Fitting a minibinder to ribosomal protein bL25

A histidine, set on a strand between a glutamate and an aspartate, marks this site on the large ribosomal subunit protein bL25 from Gordonia. Our binder is a small helical protein of 72 residues. All structures and binding outcomes here are computational estimates, and none has been measured.

Target sequence: MSDTTPSIAAAIRTGRGKGAARRARREGQVPAVIYGHGTDPKHLLLPRLELNAILRNNGLNAVIDLDIEGSKQLALTRQVDIHPLRDYIEHVDFLVVRRGEKVIVDVPVLVEGTPMGGTLIVQELGSVEIEAEALHIPENIVVDLENAPAGTLVTAGDLNLQDGVTLVTPAEYAVVAVNEATVVAVEDDEDEAEAEEAAAE

Starting binder: DEEEELRELKRFMRKIRKKYRRYKRLGEEGYLTEEIYEYLMHPLKIMVELYREEVEEFPDDEELREIVREVQ

In silico complex, binder last:
């Protein structure tokens, strides 16, 4: 059985990266870190478009063969930080992995289904921390809320986790709730973007 | 466009601080073994240290310095 492991070029970002970091971001690169298992931690820069494509095709916890300035290194995408409003990758953690190793990663929680009428879904956690074998990390965790009534609460302990996956997030933490829709939903701008809108008039 | 870079850096550093505080609270509440606690904390400290030079590009921003001190 053959697996096609995606490959991507990475550049080491040195500690003298002040103006270089700004330039790298303007040049379409993603800052990243690689660490693990006796390796010295390194700050990397990866091409944003290629990284987007790899993660779209392979999931946010993809195993990637990093070409770090000519030296190949297999690494797990341990965490991807995505801008909450502009939906681009801000930063990535890479973890050097070995066969059979357990790792702790964030796995996205996907909500599916339509709850009962007159309700509102409130997702408290977009992801949960789990411990799993590095090569067998679930791509996501699905919560099915089809016909869920008001008052439904799904905790981390209620999640349907495959064998070999251990929850690290406290089991009693709320992941998603279904509430009565009489609560006014507040879409907030938790960023400082409001000052920019005022300038546009 | 230094204002946009500062905002991006602060957003990133605030996410690190938020995770740091969350894991610290979980450890204090007894949800994490010492081994898991150190596993979760170690990357946060690495990231703060690797980004120290970017923080120094904005010396007038006290929040960035406070985050670096807190996560150290």
């Amino acid at each position: 059985m053959s697996d096609t492991t995606p490959s991507i070029a990475a550049a080491i970002r040195t500690g003298r990266g002040k103006g270089a970091a700004r330039r790298a971001r303007r040049e379409g690169q993603v800052p990243a870190v690689i660490y693990g298992h006796g390796t010295d931690p390194k700050h990397l820069l990866l091409p944003r478009l290629e990284l987007n494509a790899i993660l779209r095709n392979n999931g946010l916890n993809a195993v990637i063969d990093l070409d770090i300035e000519g030296s190949k290194q297999l690494a797990l995408t341990r965490q991807v930080d995505i801008h909450p409003l502009r939906d681009y990758i801000e930063h990535v953690d890479f973890l050097v992995v070995r066969r059979g190793e357990k790792v702790i990663v964030d796995v996205p929680v996907l909500v599916e289904g339509t709850p009962m009428g007159g309700t509102l879904i409130v997702q408290e956690l977009g992801s949960v921390e789990i411990e799993a074998e590095a090569l067998h990390i679930p791509e996501n965790i699905v919560v099915d809320l089809e016909n869920a009534p008001a008052g439904t609460l799904v905790t981390a302990g209620d999640l349907n986790l495959q064998d070999g996956v251990t929850l690290v997030t406290p089991a009693e933490y709320a992941v998603v709730a279904v509430n009565e829709a009489t609560v006014v939903a507040v879409e907030d701008d938790e960023d400082e973007a409001e000052a920019e809108e005022a300038a546009a008039e | 466009d230094e204002e946009e870079e500062l905002r991006e850096l602060k957003r990133f550093m605030r996410k690190i601080r938020k995770k740091y505080r969350r894991y610290k609270r979980l450890g204090e509440e007894g949800y994490l073994t010492e081994e898991i606690y150190e596993y979760l904390m170690h990357p946060l400290k690495i990231m703060v240290e690797l980004y120290r030079e970017e923080v120094e590009e904005f010396p007038d921003d006290e929040e960035l310095r406070e985050i670096v001190r807190e996560v150290q």

That histidine is target H91. Binder helix 1 runs past it toward target P170 and Y173, while helix 2 lies across target I104, Y35 and H43. Every substitution is in the binder, and each trial is compared with the current lead, initially the starting design.

Q: Is Y51->Q predicted to improve binding?

A: No, it makes predicted binding worse. Y51, on helix 2, rests against target H43 and H91 and hydrogen-bonds to H91. Glutamine can hydrogen-bond but lacks a ring, which may be the problem. The variant has no reliable placement.

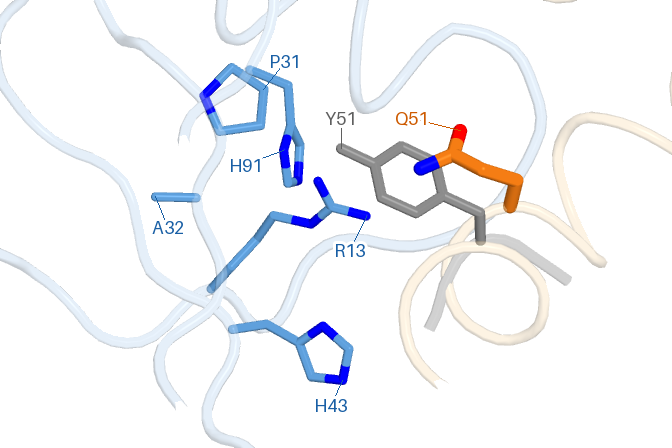
Y51->Q near target H43 and H91, with the old side chain gray, the new one orange and target residues blue. Only one of the repeated predictions is pictured each time, with dashes for its possible hydrogen bonds; the discussion ignores those that don't recur across predictions.

Q: Could you tell me whether I46->F is likely to hurt the interaction?

A: Yes, it likely does. I46, on helix 2, nestles against target Y35 and P41. Phenylalanine may be too bulky here, though the modelled complex is too uncertain to show that.

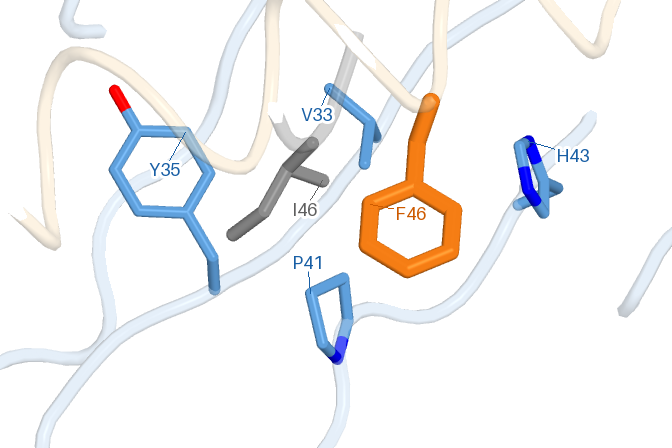
I46->F beside target Y35 and P41.

Q: If we swap in Y51->K, does the modelled hold change?

A: Yes, it loosens. Lysine replaces the ring lying against target H43 and H91 with a flexible, positive chain, probably a poor match for flat histidines. No dependable binding position emerges.

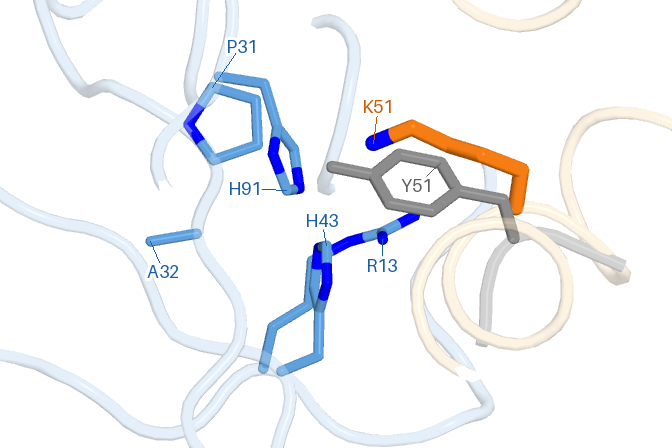
Y51->K overlaid on the lead's pose, near target H43 and H91.

Q: Does Y51->M improve computed binding?

A: No, it worsens it, and the binder's placement is uncertain. Methionine offers target H43 and H91 a nonpolar surface without tyrosine's ring or hydroxyl, so hydrophobicity alone seems insufficient.

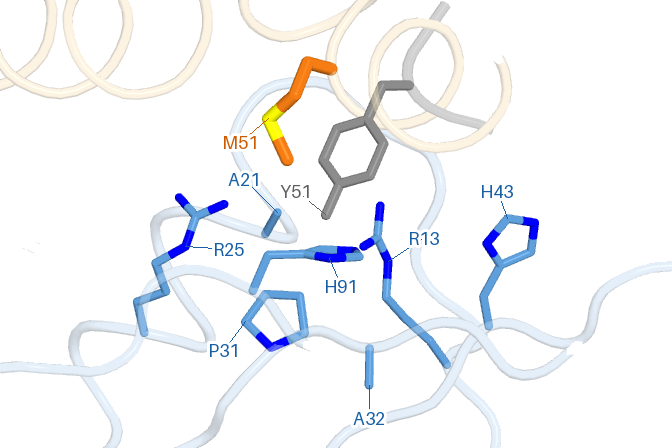
Y51->M near target H43 and H91.

Q: Is K15->R likely to hurt the interaction?

A: No, it should help. K15, on helix 1, only grazes target D81, I82 and E90. Arginine lies against target Q79 and D81 and forms salt bridges with D81 and D93, probably because its broad, charged tip can span these acids. Binder E8 also gains contact with target E90, and binder M47 with target V33. This becomes the current lead.

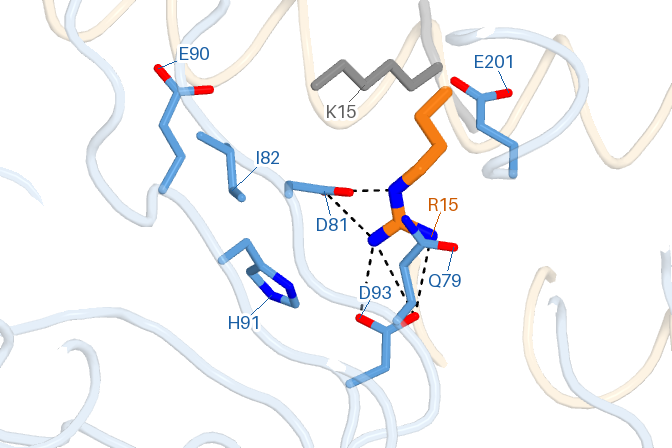
K15->R among target Q79, D81, E90 and D93.

Q: With F12->L swapped in, is the binder expected to hold on differently?

A: Yes, it should hold on far better. Both side chains touch target H91 from helix 1. Binder M47 gains contact with target Y35, while binder R15 loses its packing against target D81. Smaller leucine may let the helices settle more comfortably, but these contacts hardly explain so large a gain. The current lead now carries R15 and L12.

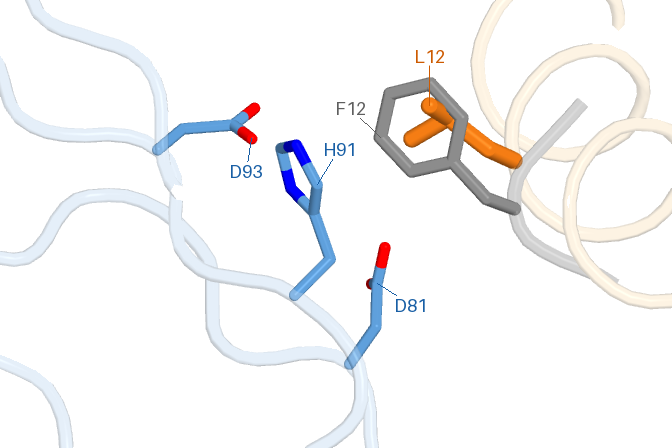
F12->L beside target D81, H91 and D93.

Q: Does E5->N/K19->Y/Y23->H improve predicted binding?

A: No, it makes it far worse, with no trustworthy placement. Along the lead's helix 1, E5 pairs with target R22, K19 pairs with target D106 and hydrogen-bonds to target Q79, and Y23 hydrogen-bonds to target E129. Removing complementary charges is a plausible cause, but no single substitution can be blamed.

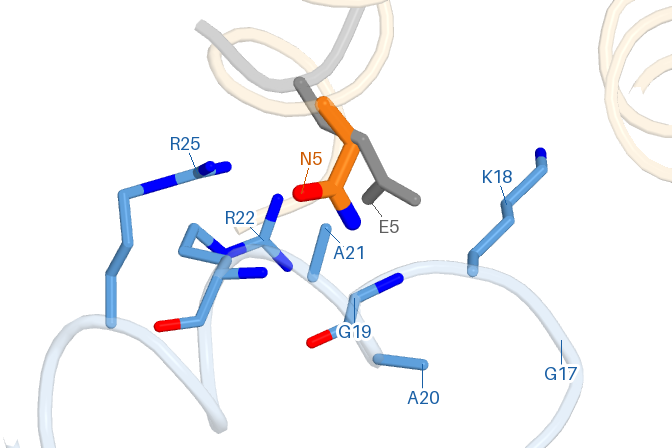
E5->N overlaid on the lead's pose, near target K18, G19 and R22.

Q: Could you say whether R15->H is likely to hurt?

A: Yes, it likely hurts badly. Histidine still touches target Q79 and adds a hydrogen bond to it, but the salt bridges to target D81 and D93 disappear. Being shorter and mostly uncharged, it seems unable to satisfy these acids.

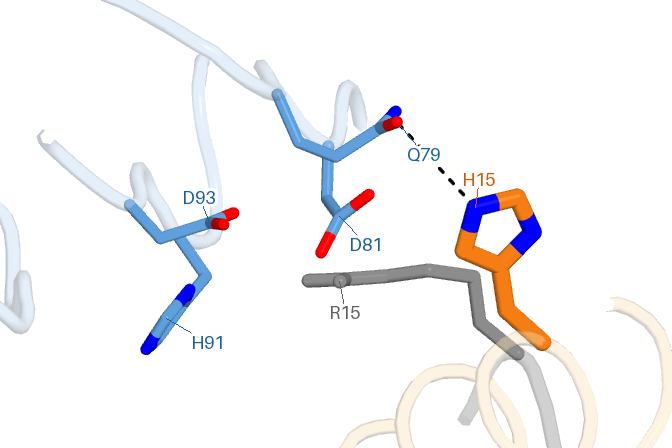
R15->H among target Q79, D81 and D93.

Q: If we swap in E5->D/R22->Y/E57->D, does the predicted hold change?

A: Yes, it strengthens. Binder D5 keeps the salt bridge to target R22 and adds one to target R25, leaving target K18 and G19 behind. Binder position 22 trades a salt bridge with target E129 for packing against target Y173. On helix 2, D57 stays against target K18 but loses contact with G17. Binder K19 also loses its hydrogen bond to target Q79. The new charge pairing and ring contact could each help, so credit stays shared. All three substitutions enter the current lead.

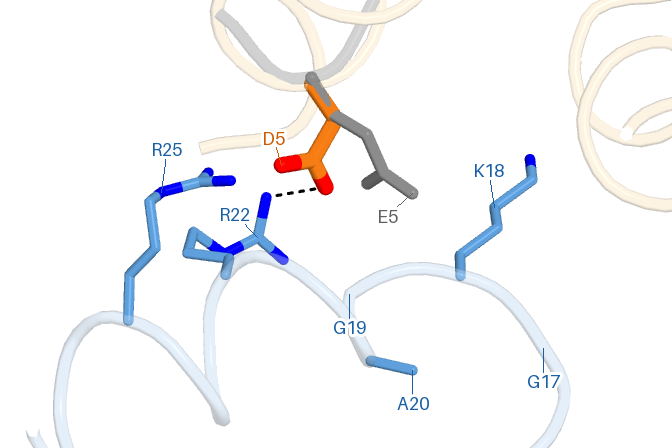
E5->D near target K18, R22 and R25.

Q: Is D5->E/R15->Y/Y22->L predicted to improve binding?

A: No, predicted binding is far worse, and the pose is unreliable. The trial lengthens the acid facing target R22 and R25, removes the charge facing target D81 and D93, and takes away the ring beside target Y173. Given the histidine result, losing binder R15 is a reasonable suspect, though it is not isolated here.

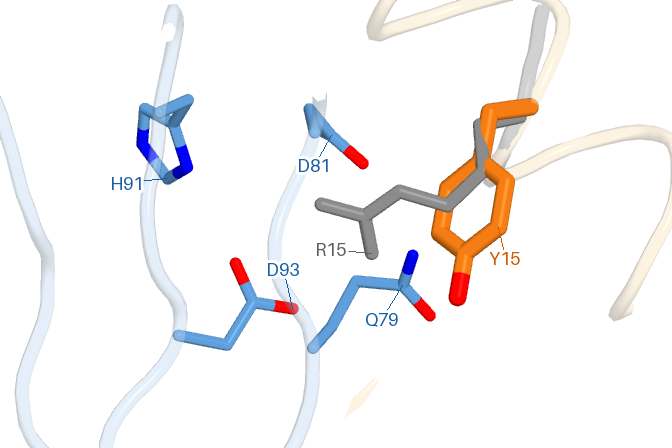
R15->Y overlaid on the lead's pose, near target Q79, D81 and D93.

Q: Would Y51->T be likely to hurt the interaction?

A: Yes, severely. In the current lead, Y51 touches target V33 as well as H43 and H91. Threonine keeps a hydroxyl but is probably too short to cover this patch, and it suits helices poorly. The binder cannot be placed with confidence.

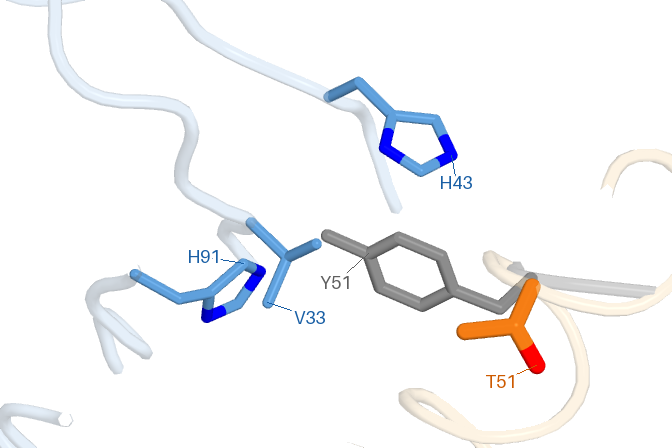
Y51->T overlaid on the lead's pose, near target V33, H43 and H91.

Q: If we swap in I46->V, does the modelled grip differ?

A: Not really. Valine sits against target Y35 and P41 just as isoleucine does, suggesting that a compact, branched side chain is enough. The lead keeps I46.

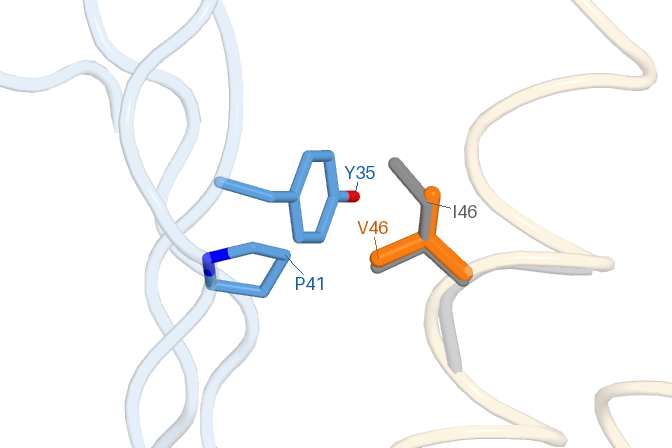
I46->V beside target Y35 and P41.

Q: Does Y51->Q improve computed binding in the current lead?

A: No, it worsens it here too. Glutamine only brushes target V33, H43 and H91, and the hydrogen bond to H91 is gone, supporting the idea that the ring fills this space. Binder E54 also loses its salt bridge to target R13, and binder D1 its backbone hydrogen bond with target R22.

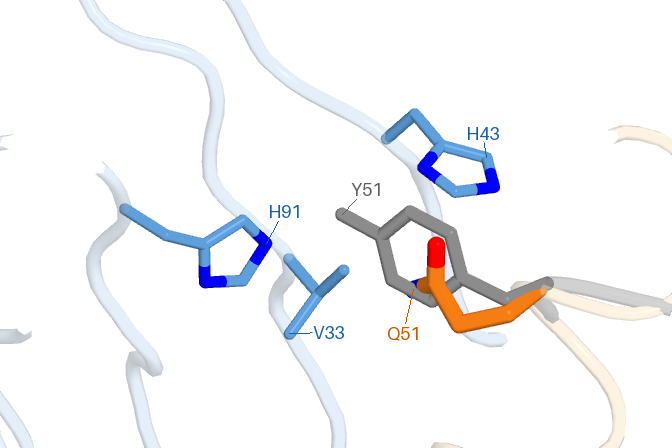
Y51->Q beside target V33, H43 and H91.

Q: Can you tell me whether P43->L/Y51->Q/D57->A is likely to hurt?

A: Yes, it likely hurts a great deal, leaving no credible pose. On the lead's helix 2, P43 meets target Y35, Y51 meets the target histidines and D57 meets target K18. Y51->Q is unfavorable alone, so the other substitutions may add to the damage, but their shares are unknown.

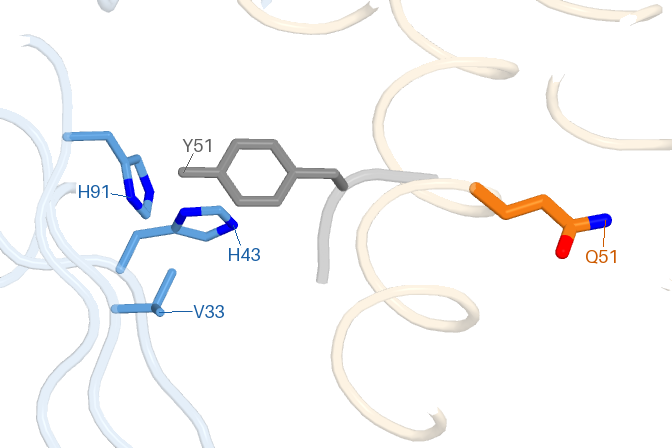
Y51->Q overlaid on the lead's pose, near target V33, H43 and H91.

Q: With Y31->K in place, is the hold expected to change?

A: Not really. In the loop between the helices, Y31 touches target P170 and E172 and hydrogen-bonds to E172. Lysine keeps the P170 contact and forms a salt bridge with E172, while binder R25 gains a hydrogen bond to target Y173. It looks like an even trade, and Y31 stays.

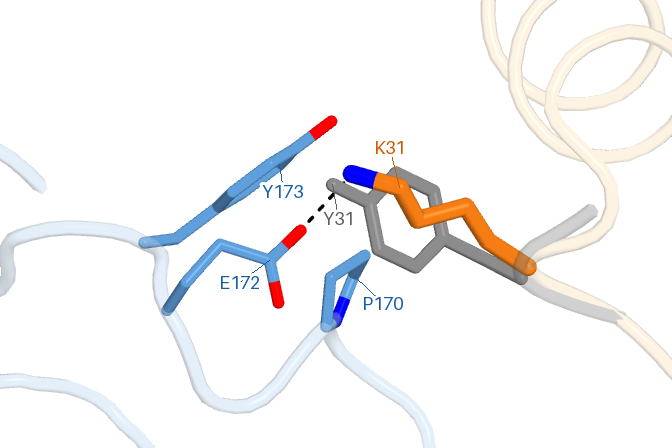
Y31->K near target P170, E172 and Y173.

Q: Is L26->R predicted to improve binding?

A: No, it makes predicted binding far worse. L26, late in helix 1, rests on target P170 and Y173. Arginine keeps P170, pairs with target E129 and hydrogen-bonds to the backbone of target V168, but loses Y173. Binder D57 also loses its backbone hydrogen bond to target K18. The new polar contacts apparently cannot repay the cost of putting a charge on a nonpolar patch.

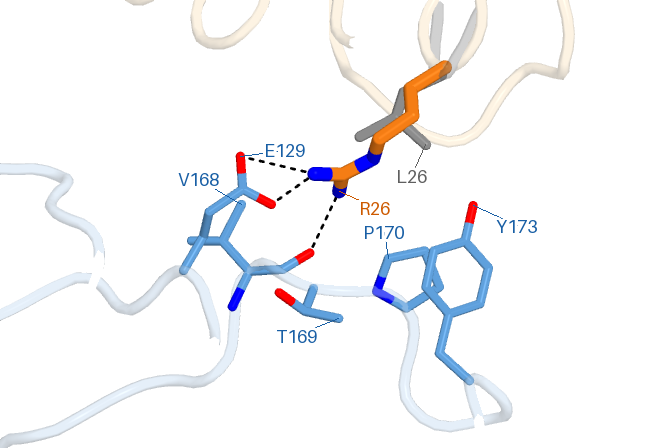
L26->R among target E129, V168, P170 and Y173.

Q: Is D5->P/L26->I/Y51->D likely to hurt the interaction?

A: Yes, heavily, and the placement is uncertain. Proline removes the acid facing target R22 and R25 and may disturb helix 1. Isoleucine reshapes the surface facing target P170 and Y173, and aspartate removes the ring beside target H43 and H91. Any of these could contribute.

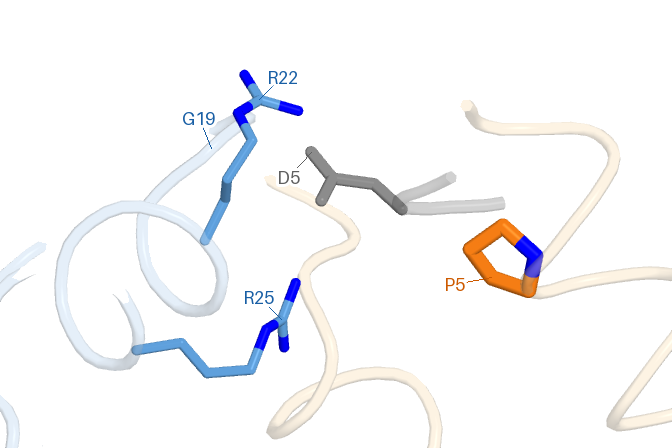
D5->P overlaid on the lead's pose, near target G19, R22 and R25.

Q: If we swap in E8->A, does the predicted hold change?

A: No, it stays about the same. E8, on helix 1, pairs with target R25 but also sits near the negative target E90. Alanine scarcely reaches either, so lost attraction and relieved repulsion may cancel. Binder M47 also loses contact with target Y35, and binder D57 its backbone hydrogen bond to target K18. The lead keeps E8.

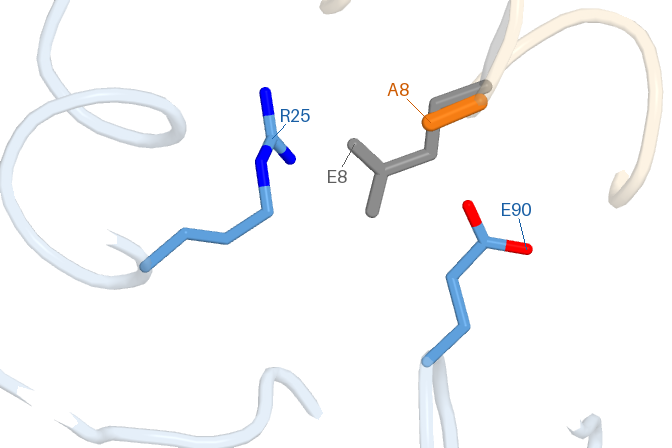
E8->A near target R25 and E90.

The best design overall carries E5->D/F12->L/K15->R/R22->Y/E57->D. It is predicted to bind far better than the start, with a confidently modelled interface.

Final binder: DEEEDLRELKRLMRRIRKKYRYYKRLGEEGYLTEEIYEYLMHPLKIMVELYREEVEDFPDDEELREIVREVQ

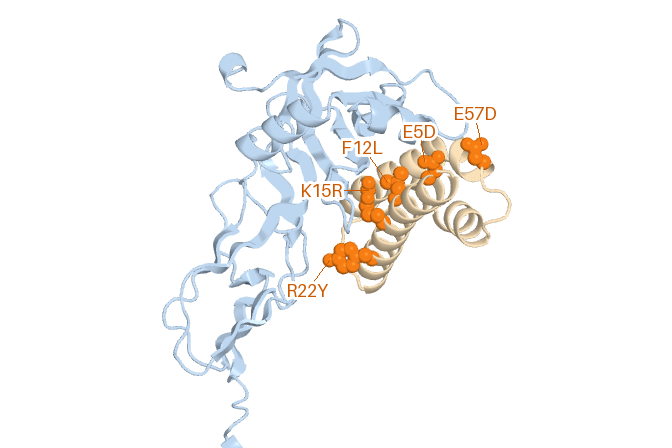
The final complex, with the target pale blue, the binder pale orange and side chains that differ from the start as orange spheres.

What does this target want? At the center, the predictions favor tyrosine at binder position 51 against target V33, H43 and H91, leucine over phenylalanine at 12 beside target H91, and arginine at 15 facing target D81 and D93. They also favor leucine at binder position 26 against target P170 and Y173, and isoleucine or valine at 46 against target Y35 and P41.

Binder D5, Y22 and D57 are favored as a set, facing the target's helical arginines, Y173 and K18 respectively. Binder I36, Y39 and L40 cover target I104 in the model, but their importance is untested. There is more freedom at binder position 31, which accepts lysine, and at 8, which accepts alanine.

The predictions argue against removing the binder's tyrosine at 51, losing its arginine at 15, putting a bulky ring at 46 or placing arginine at 26, even when the replacement offers new polar contacts.